User: The target is a lipocalin-like domain-containing protein from Bacteroidales. Where does this nanobody sit on it?

Target: MVCMTWGCDKKWPINGNLDGYWQLMTVETKANGTKTDCHRMYMGIQLHMVELTDLGGNGYKSFFGEFSYDEDQDIVIIKNLKGKNATSDDGQLAAIPDLNPYGINAQETVFKVVKADGKALILESDYARLTLRSF

Starting nanobody: EVQLVESGGGLVQPGGSLRLSCVGSGRTDDIFFMGWYRQAPGQEPEFLARINYFGITNYADSVKGRFTISRDLAKSTVYLQMDYLKPEDTAVYYCNAMLATTFSDAWGQGTQVTVSS

Here is the predicted structure of the unmutated complex.
């Protein structure tokens, strides 16, 4: 809900309802339709940054990378994913198989924003459909 | 643009403790995470700990259980509590921030920590 009075000082983040800390609930891969229920895995989004985190002891690695949202086309681009211990200038990108548990199979992934109402976030690429809940 | 200033380094005996501080200034609302690295002479920089915008922490295995990162958002400050210090912890400790608008790092000038009997 936005402010409904004149003179209200409201700031919209550049990502709208996408900014926040999200629990990744499911990953559904399109090639075979496999739907995986995720355990304590998260996507943090702020401005042009994204972080993918395994807090569930699943044995997955954690990453950060670039996030951009094109409001006009309602698409998200996630790219340049690196391991959690890297700096932005480190050249070592994440290995693709390590990203697969998060529903990502390429170094640059374009998602359509299927739903973003501040409580639920659904992102869909050619590879996978991700269902997230605000944490 | 973000500036980082470390403090709290010094000389301490083995088994002792130090608390490092890193104060951010400028566009601090742009910080996605802040953290600590250290570098001994002739060595590669070593990641120690990181805390992100949401309060999620990560630690290097070498310091897990001895070092604790925390923050004070109102002061744009991150702290590194270092307990049970060992001579091998001797290094220059650098504060680092990842900037969310530019996907780039900011670094402090470093603070020396020396652990010696």
């Amino acid at each position: 809900m936005v402010c409904m009075t004149w003179g209200c000082d409201k700031k919209w983040p550049i990502n709208g309802n996408l900014d926040g800390y999200w629990q990744l609930m499911t990953v559904e891969t399109k090639a075979n339709g496999t739907k995986t229920d995720c355990h304590r895995m998260y996507m943090g989004i702020q401005l042009h940054m994204v972080e993918l985190t395994d807090l569930g002891g699943n044995g997955y690695k954690s990453f950060f990378g670039e996030f951009s949202y094109d409001e006009d086309q309602d698409i998200v681009i996630i790219k340049n994913l690196k391991g959690k211990n890297a700096t932005s200038d480190d050249g070592q990108l994440a290995a693709i198989p390590d990203l697969n548990p998060y529903g990502i199979n390429a170094q640059e992934t374009v998602f359509k924003v299927v739903k973003a109402d501040g409580k639920a976030l659904i992102l869909e690429s050619d590879y996978a459909r991700l269902t997230l809940r605000s944490f | 643009e973000v500036q980082l200033v470390e403090s709290g380094g010094g000389l301490v005996q083995p088994g002792g403790s130090l608390r490092l501080s890193c104060v951010g200034s400028g566009r601090t609302d742009d910080i996605f995470f802040m953290g600590w690295y250290r570098q001994a002479p002739g060595q590669e920089p070593e990641f120690l700990a990181r805390i992100n915008y949401f309060g999620i922490t990560n630690y290097a295995d070498s310091v897990k259980g001895r070092f604790t990162i925390s923050r004070d958002l109102a002061k744009s400050t991150v702290y590194l509590q270092m307990d049970y210090l060992k001579p091998e912890d001797t290094a220059v400790y650098y504060c680092n921030a990842m900037l969310a608008t530019t996907f780039s790092d900011a670094w402090g000038q470093g603070t020396q920590v020396t652990v010696s009997s």

Model: It covers a strand surface that includes target Y21, M49, E51 and F64, along with the target loops at L47 to H48 and K84 to D89. Nothing here is measured: the structures and all effects on binding are computed predictions.

User: With the starting nanobody as the current lead, does the mutation F103D compromise binding?

Model: Yes, predicted binding is far weaker. Binder F103, in CDR3, rests against target M49, F64, G65, E66, N80 and S88, whereas the mutant has no reliable placement. Aspartate probably suits this partly hydrophobic patch poorly, and brings negative charge near target E66.

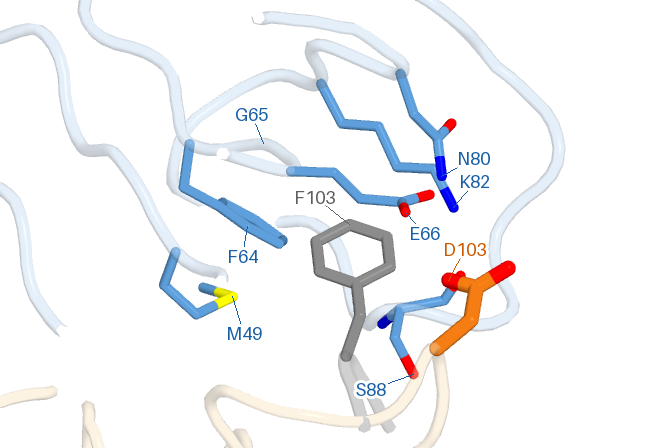
F103D is overlaid on the earlier pose, with the old side chain gray, the new one orange, and target residues including M49, F64 and E66 blue. Throughout, dashed lines are the polar contacts of just the one model drawn; a bond that most other predictions lack is treated as absent in the text.

User: What's the binding verdict on Y53K+I56L+F103T?

Model: Unfavorable: much weaker predicted binding. In the binder's CDR2, Y53 contacts target Q46, and I56 meets target Y21 and L55. The mutant's pose is uncertain. Losing the binder's F103 ring may contribute, but the mutations cannot be separated.

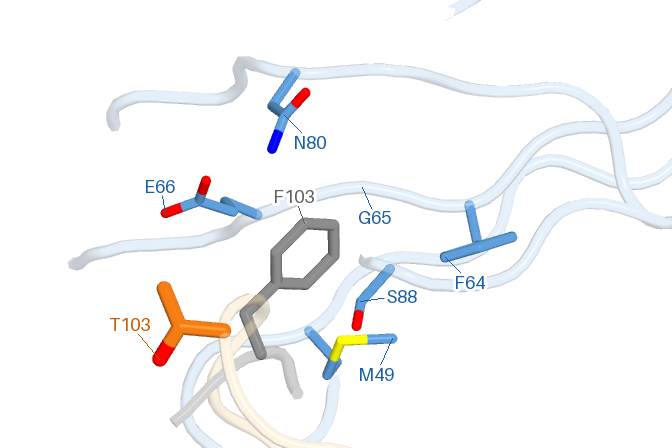
F103T is overlaid on the earlier pose near target M49, F64 and N80.

User: Is F32L+F54A+T101L worse at binding than the current lead?

Model: Yes, far worse in the prediction. Binder F32, in CDR1, lies against target Q46, M49, V50 and E51; binder F54 covers target G20, Y21 and G44; binder T101 grazes target L47 and H48. No dependable pose emerges, perhaps because too much aromatic packing is removed.

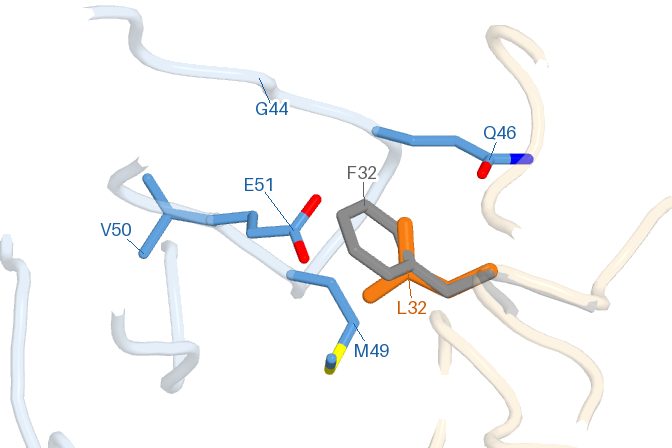
F32L is overlaid on the earlier pose near target Q46, M49 and E51.

User: Is the F103N mutant a stronger or weaker binder?

Model: Much weaker, as modelled, with no clear pose. Asparagine is neutral, so charge alone is unlikely to explain F103D. Both mutants probably miss the ring's packing against target M49 and F64.

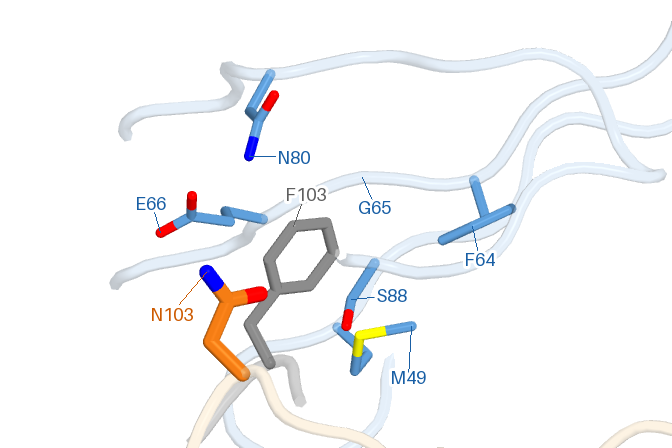
F103N is overlaid on the earlier pose near target M49, F64 and G65.

User: Does F33D+F54L+D105E compromise binding?

Model: Yes, severely, by prediction. Binder F33, in CDR1, touches target F64, and binder D105, in CDR3, hydrogen-bonds to target S88 near target D89. The mutant cannot be placed reliably. Removing the binder's F33 and F54 rings may cost packing, while the longer glutamate may misalign the hydrogen bonding.

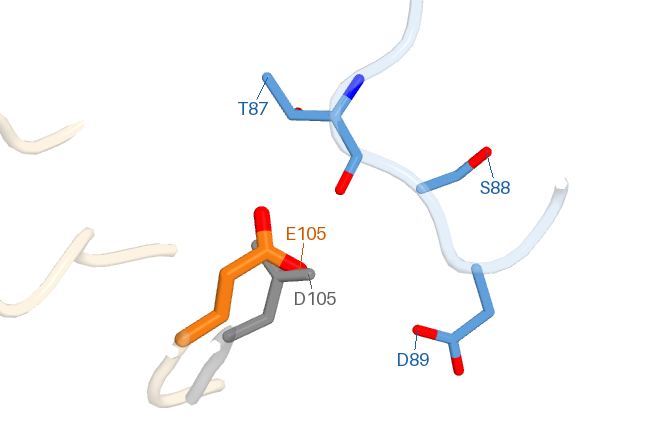
D105E is shown with target T87, S88 and D89.

User: What's the verdict on D29L+D30G+F32H?

Model: Unfavorable: computed binding falls sharply. In CDR1, binder D29 and D30 only brush the target around L47, while binder F32 is well packed. The new contacts are uncertain; a more polar ring or a glycine-loosened loop could be responsible.

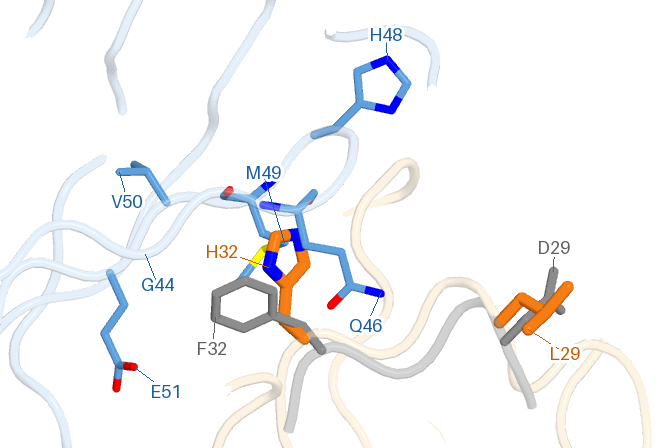
F32H and D29L are overlaid on the earlier pose near target Q46, M49 and E51.

User: Is F54I worse at binding than the current lead?

Model: No, it's predicted to be better, and becomes the current lead. The CDR2 isoleucine keeps contact with target Y21 but gives up target G20 and G44. Neighboring binder Y53 gains hydrogen bonds to the backbone of target G20 and I45. The smaller, still hydrophobic side chain may give that tyrosine room to settle.

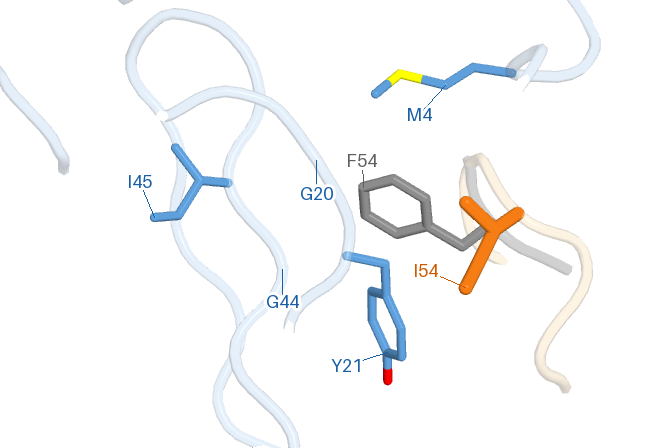
F54I is shown with target G20, Y21, G44 and I45.

User: With F54I carried forward, is M98I+A100I+F103L stronger or weaker?

Model: Far weaker, by prediction. In CDR3, binder M98 contacts target M49, F64, T87 and S88, and binder A100 pairs its backbone with that of target H48. The mutant lacks a trustworthy pose. These positions and binder 103 all stay hydrophobic, suggesting that shape matters too.

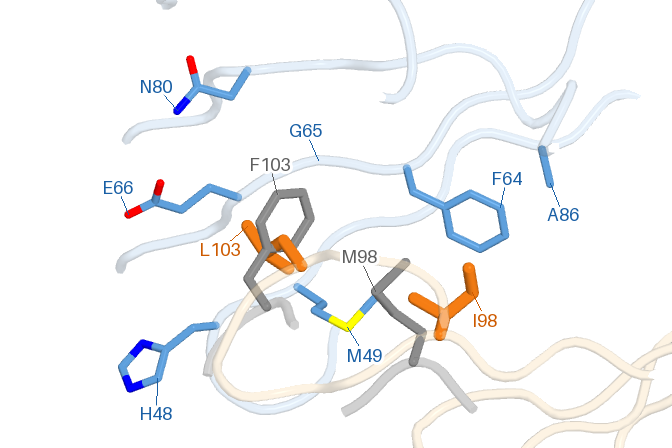
F103L and M98I are shown with target H48, M49 and F64.

User: Does D29E+Y53N+N58L compromise binding?

Model: Yes, the expected loss is large. Binder D29 and N58 make only glancing contacts, but binder Y53 leans on target Q46 and hydrogen-bonds to the backbone of target T5, G20 and I45. The mutant's placement is unresolved; asparagine may be too short to stand in for tyrosine.

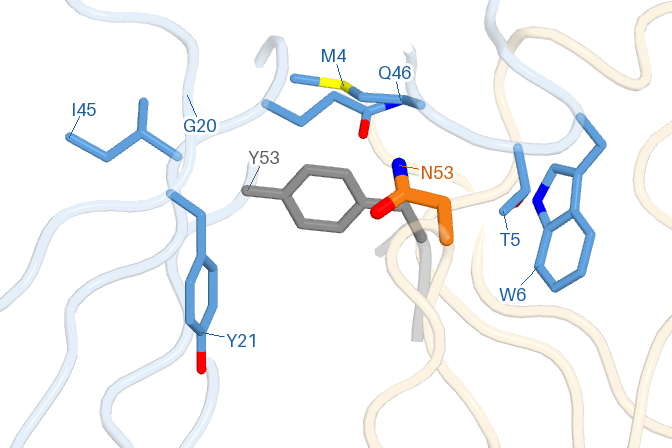
Y53N is overlaid on the earlier pose near target G20, I45 and Q46.

User: What's the binding verdict on I31M+F33W+M34W?

Model: Unfavorable: far weaker modelled binding. In the current lead's CDR1, I31 and M34 sit against target W6, and binder F33 against target F64. No convincing pose results, possibly because the bulky tryptophans crowd these contacts.

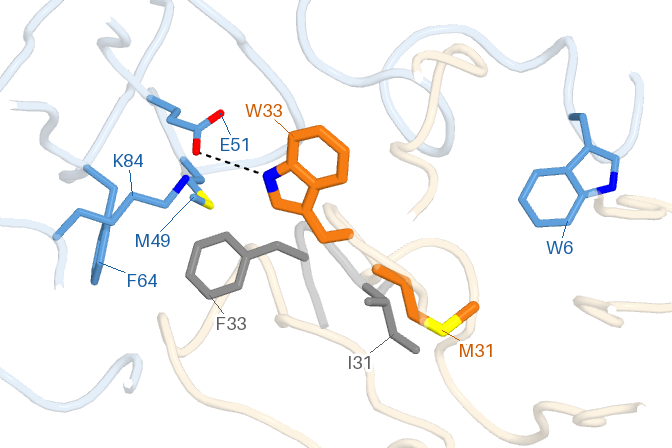
F33W and I31M are shown with target W6, M49 and F64.

User: Is F33L+R50K+S104P worse at binding?

Model: Yes, it's predicted to be much worse. Binder R50, in CDR2, hydrogen-bonds to the backbone of target K84 and A86, while binder S104 skims target S88. Without a reliable mutant pose, the cause is open: lysine lacks arginine's forked donor group, leucine offers target F64 less surface, and proline may distort CDR3.

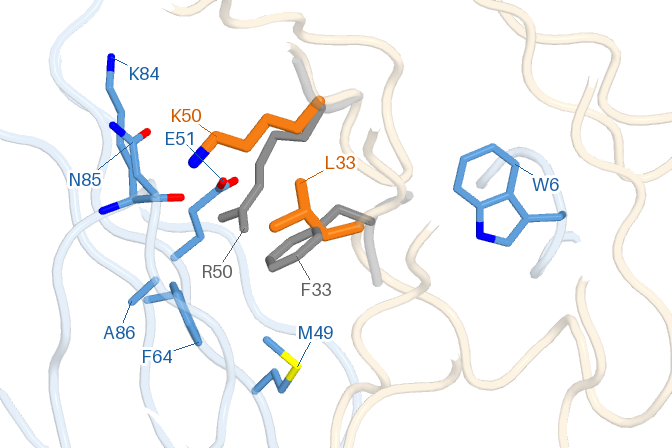
R50K and F33L are overlaid on the earlier pose near target F64, K84 and A86.

User: Is R50V stronger or weaker than the current lead?

Model: Weaker, as computed. Valine cannot make arginine's side-chain hydrogen bonds and scarcely reaches target K84. Binder F33 gains contact with that lysine, but binder Y53 loses its bond to target I45. The added packing apparently does not repay the lost hydrogen bonds.

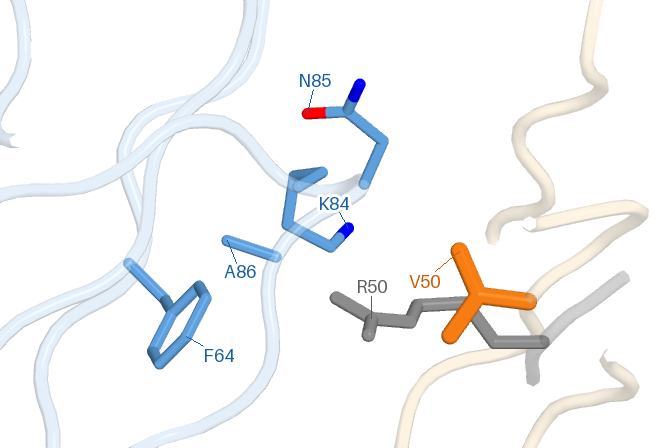
R50V is shown with target F64, K84, N85 and A86.

User: Does A100L compromise binding?

Model: Yes, predicted binding drops steeply. Binder A100 nestles against target Q46, L47 and M49, its backbone bonded to target H48. The mutant has no credible pose, suggesting that leucine is too large for so close an approach.

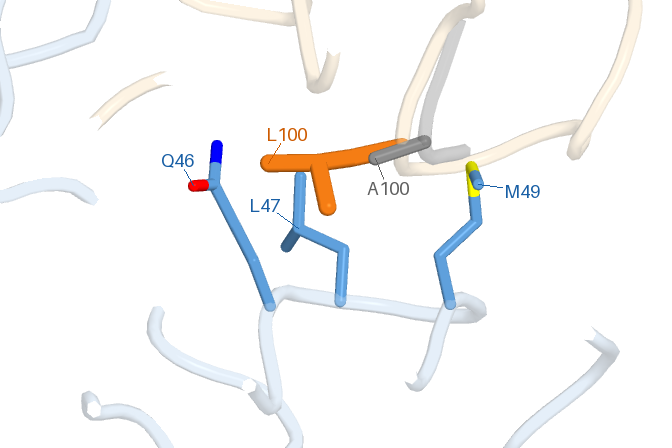
A100L is overlaid on the earlier pose near target Q46, L47 and M49.

User: What's the verdict on I54D+F103Y+S104F?

Model: Unfavorable: much weaker expected binding, and an uncertain pose. Judging from the current lead, these mutations put a charge beside target Y21, a hydroxyl into the patch around target F64, and bulk near target S88. Tyrosine's own effect is not isolated.

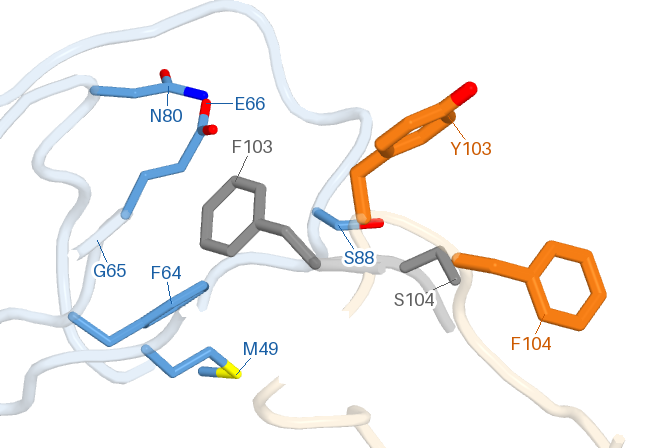
F103Y and S104F are overlaid on the earlier pose near target F64, E66 and S88.

User: Is D30T+Y53N+A100T worse at binding?

Model: Yes, far worse as modelled. Binder D30 hardly contacts target L47, so likelier causes are losing binder Y53's reach or adding a branched side chain at binder 100. The mutant's placement is too uncertain to tell.

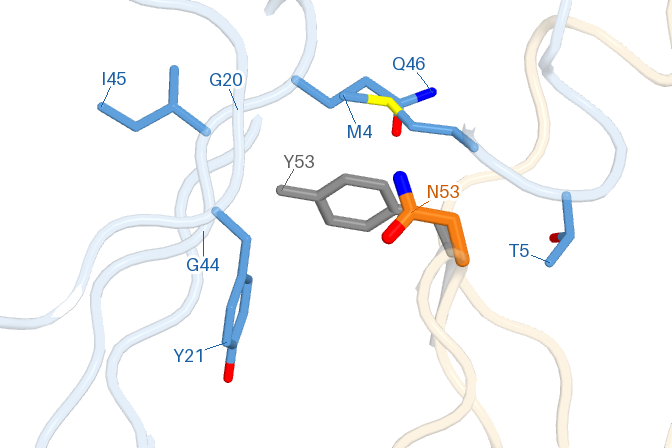
Y53N is overlaid on the earlier pose near target G20, G44 and I45.

User: Is D30S+N58L+M98K a stronger or weaker binder?

Model: Stronger by prediction, so it becomes the current lead. Binder S30 has no lasting target contact, while binder L58 packs against target K84, which asparagine only grazes. Binder K98 keeps target M49, F64 and T87, probably through its hydrocarbon stem, but loses target S88.

Elsewhere, binder F32, F33 and R50 gain packing with target G44, M49 and K84, respectively. Binder R50 loses its bond to target A86, and target S88 loses its contact with binder F103 and its bond to the backbone of binder D105. Better packing may outweigh these losses, but no single mutation can be credited.

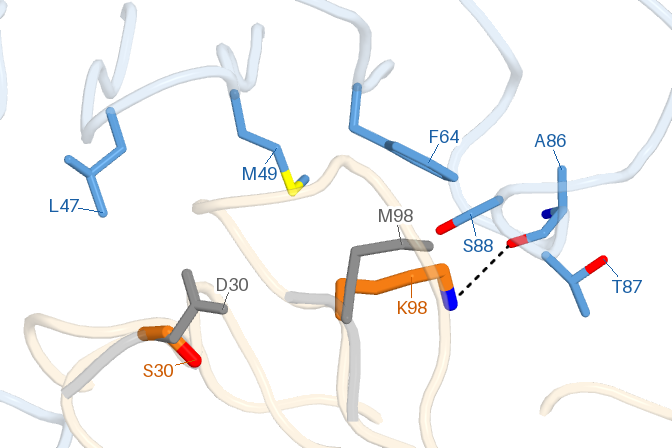
M98K and D30S are shown with target L47, M49, F64 and T87.

User: Which design is best overall?

Model: The one carrying D30S+F54I+N58L+M98K, which has a confidently modelled interface and far better predicted binding than the start.

Its sequence: EVQLVESGGGLVQPGGSLRLSCVGSGRTDSIFFMGWYRQAPGQEPEFLARINYIGITLYADSVKGRFTISRDLAKSTVYLQMDYLKPEDTAVYYCNAKLATTFSDAWGQGTQVTVSS

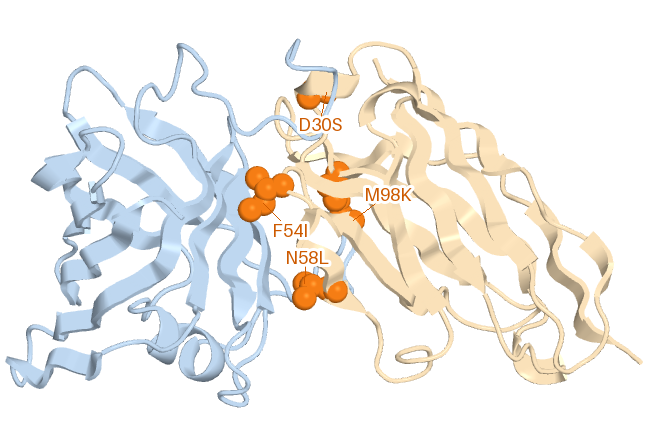
The whole final complex shows the target pale blue, the binder pale orange, and side chains that differ from the start as orange spheres.

User: What does this target want from a binder?

Model: The predictions favor hydrophobic cover over target M49 and F64. Phenylalanine at binder 103 has the most direct support, while the case for binder F32 and F33 rests on combined mutations. Binder 98 accommodates a long, unbranched methionine or lysine, and binder 100 appears to need something as small as alanine.

They also favor hydrogen bonds to the target's backbone: binder Y53 to target G20 and I45, binder R50 to target K84, and binder D105 to target S88. Isoleucine is preferred to phenylalanine at binder 54, and leucine fits at binder 58. In the final model, nonpolar binder residues including I31 and M34 surround target W6.

The predictions argue against small polar residues at binder 103, bulk at binder 100, and shortening binder R50 to valine. Less directly, they discourage replacing binder Y53 or loading CDR1 with tryptophans.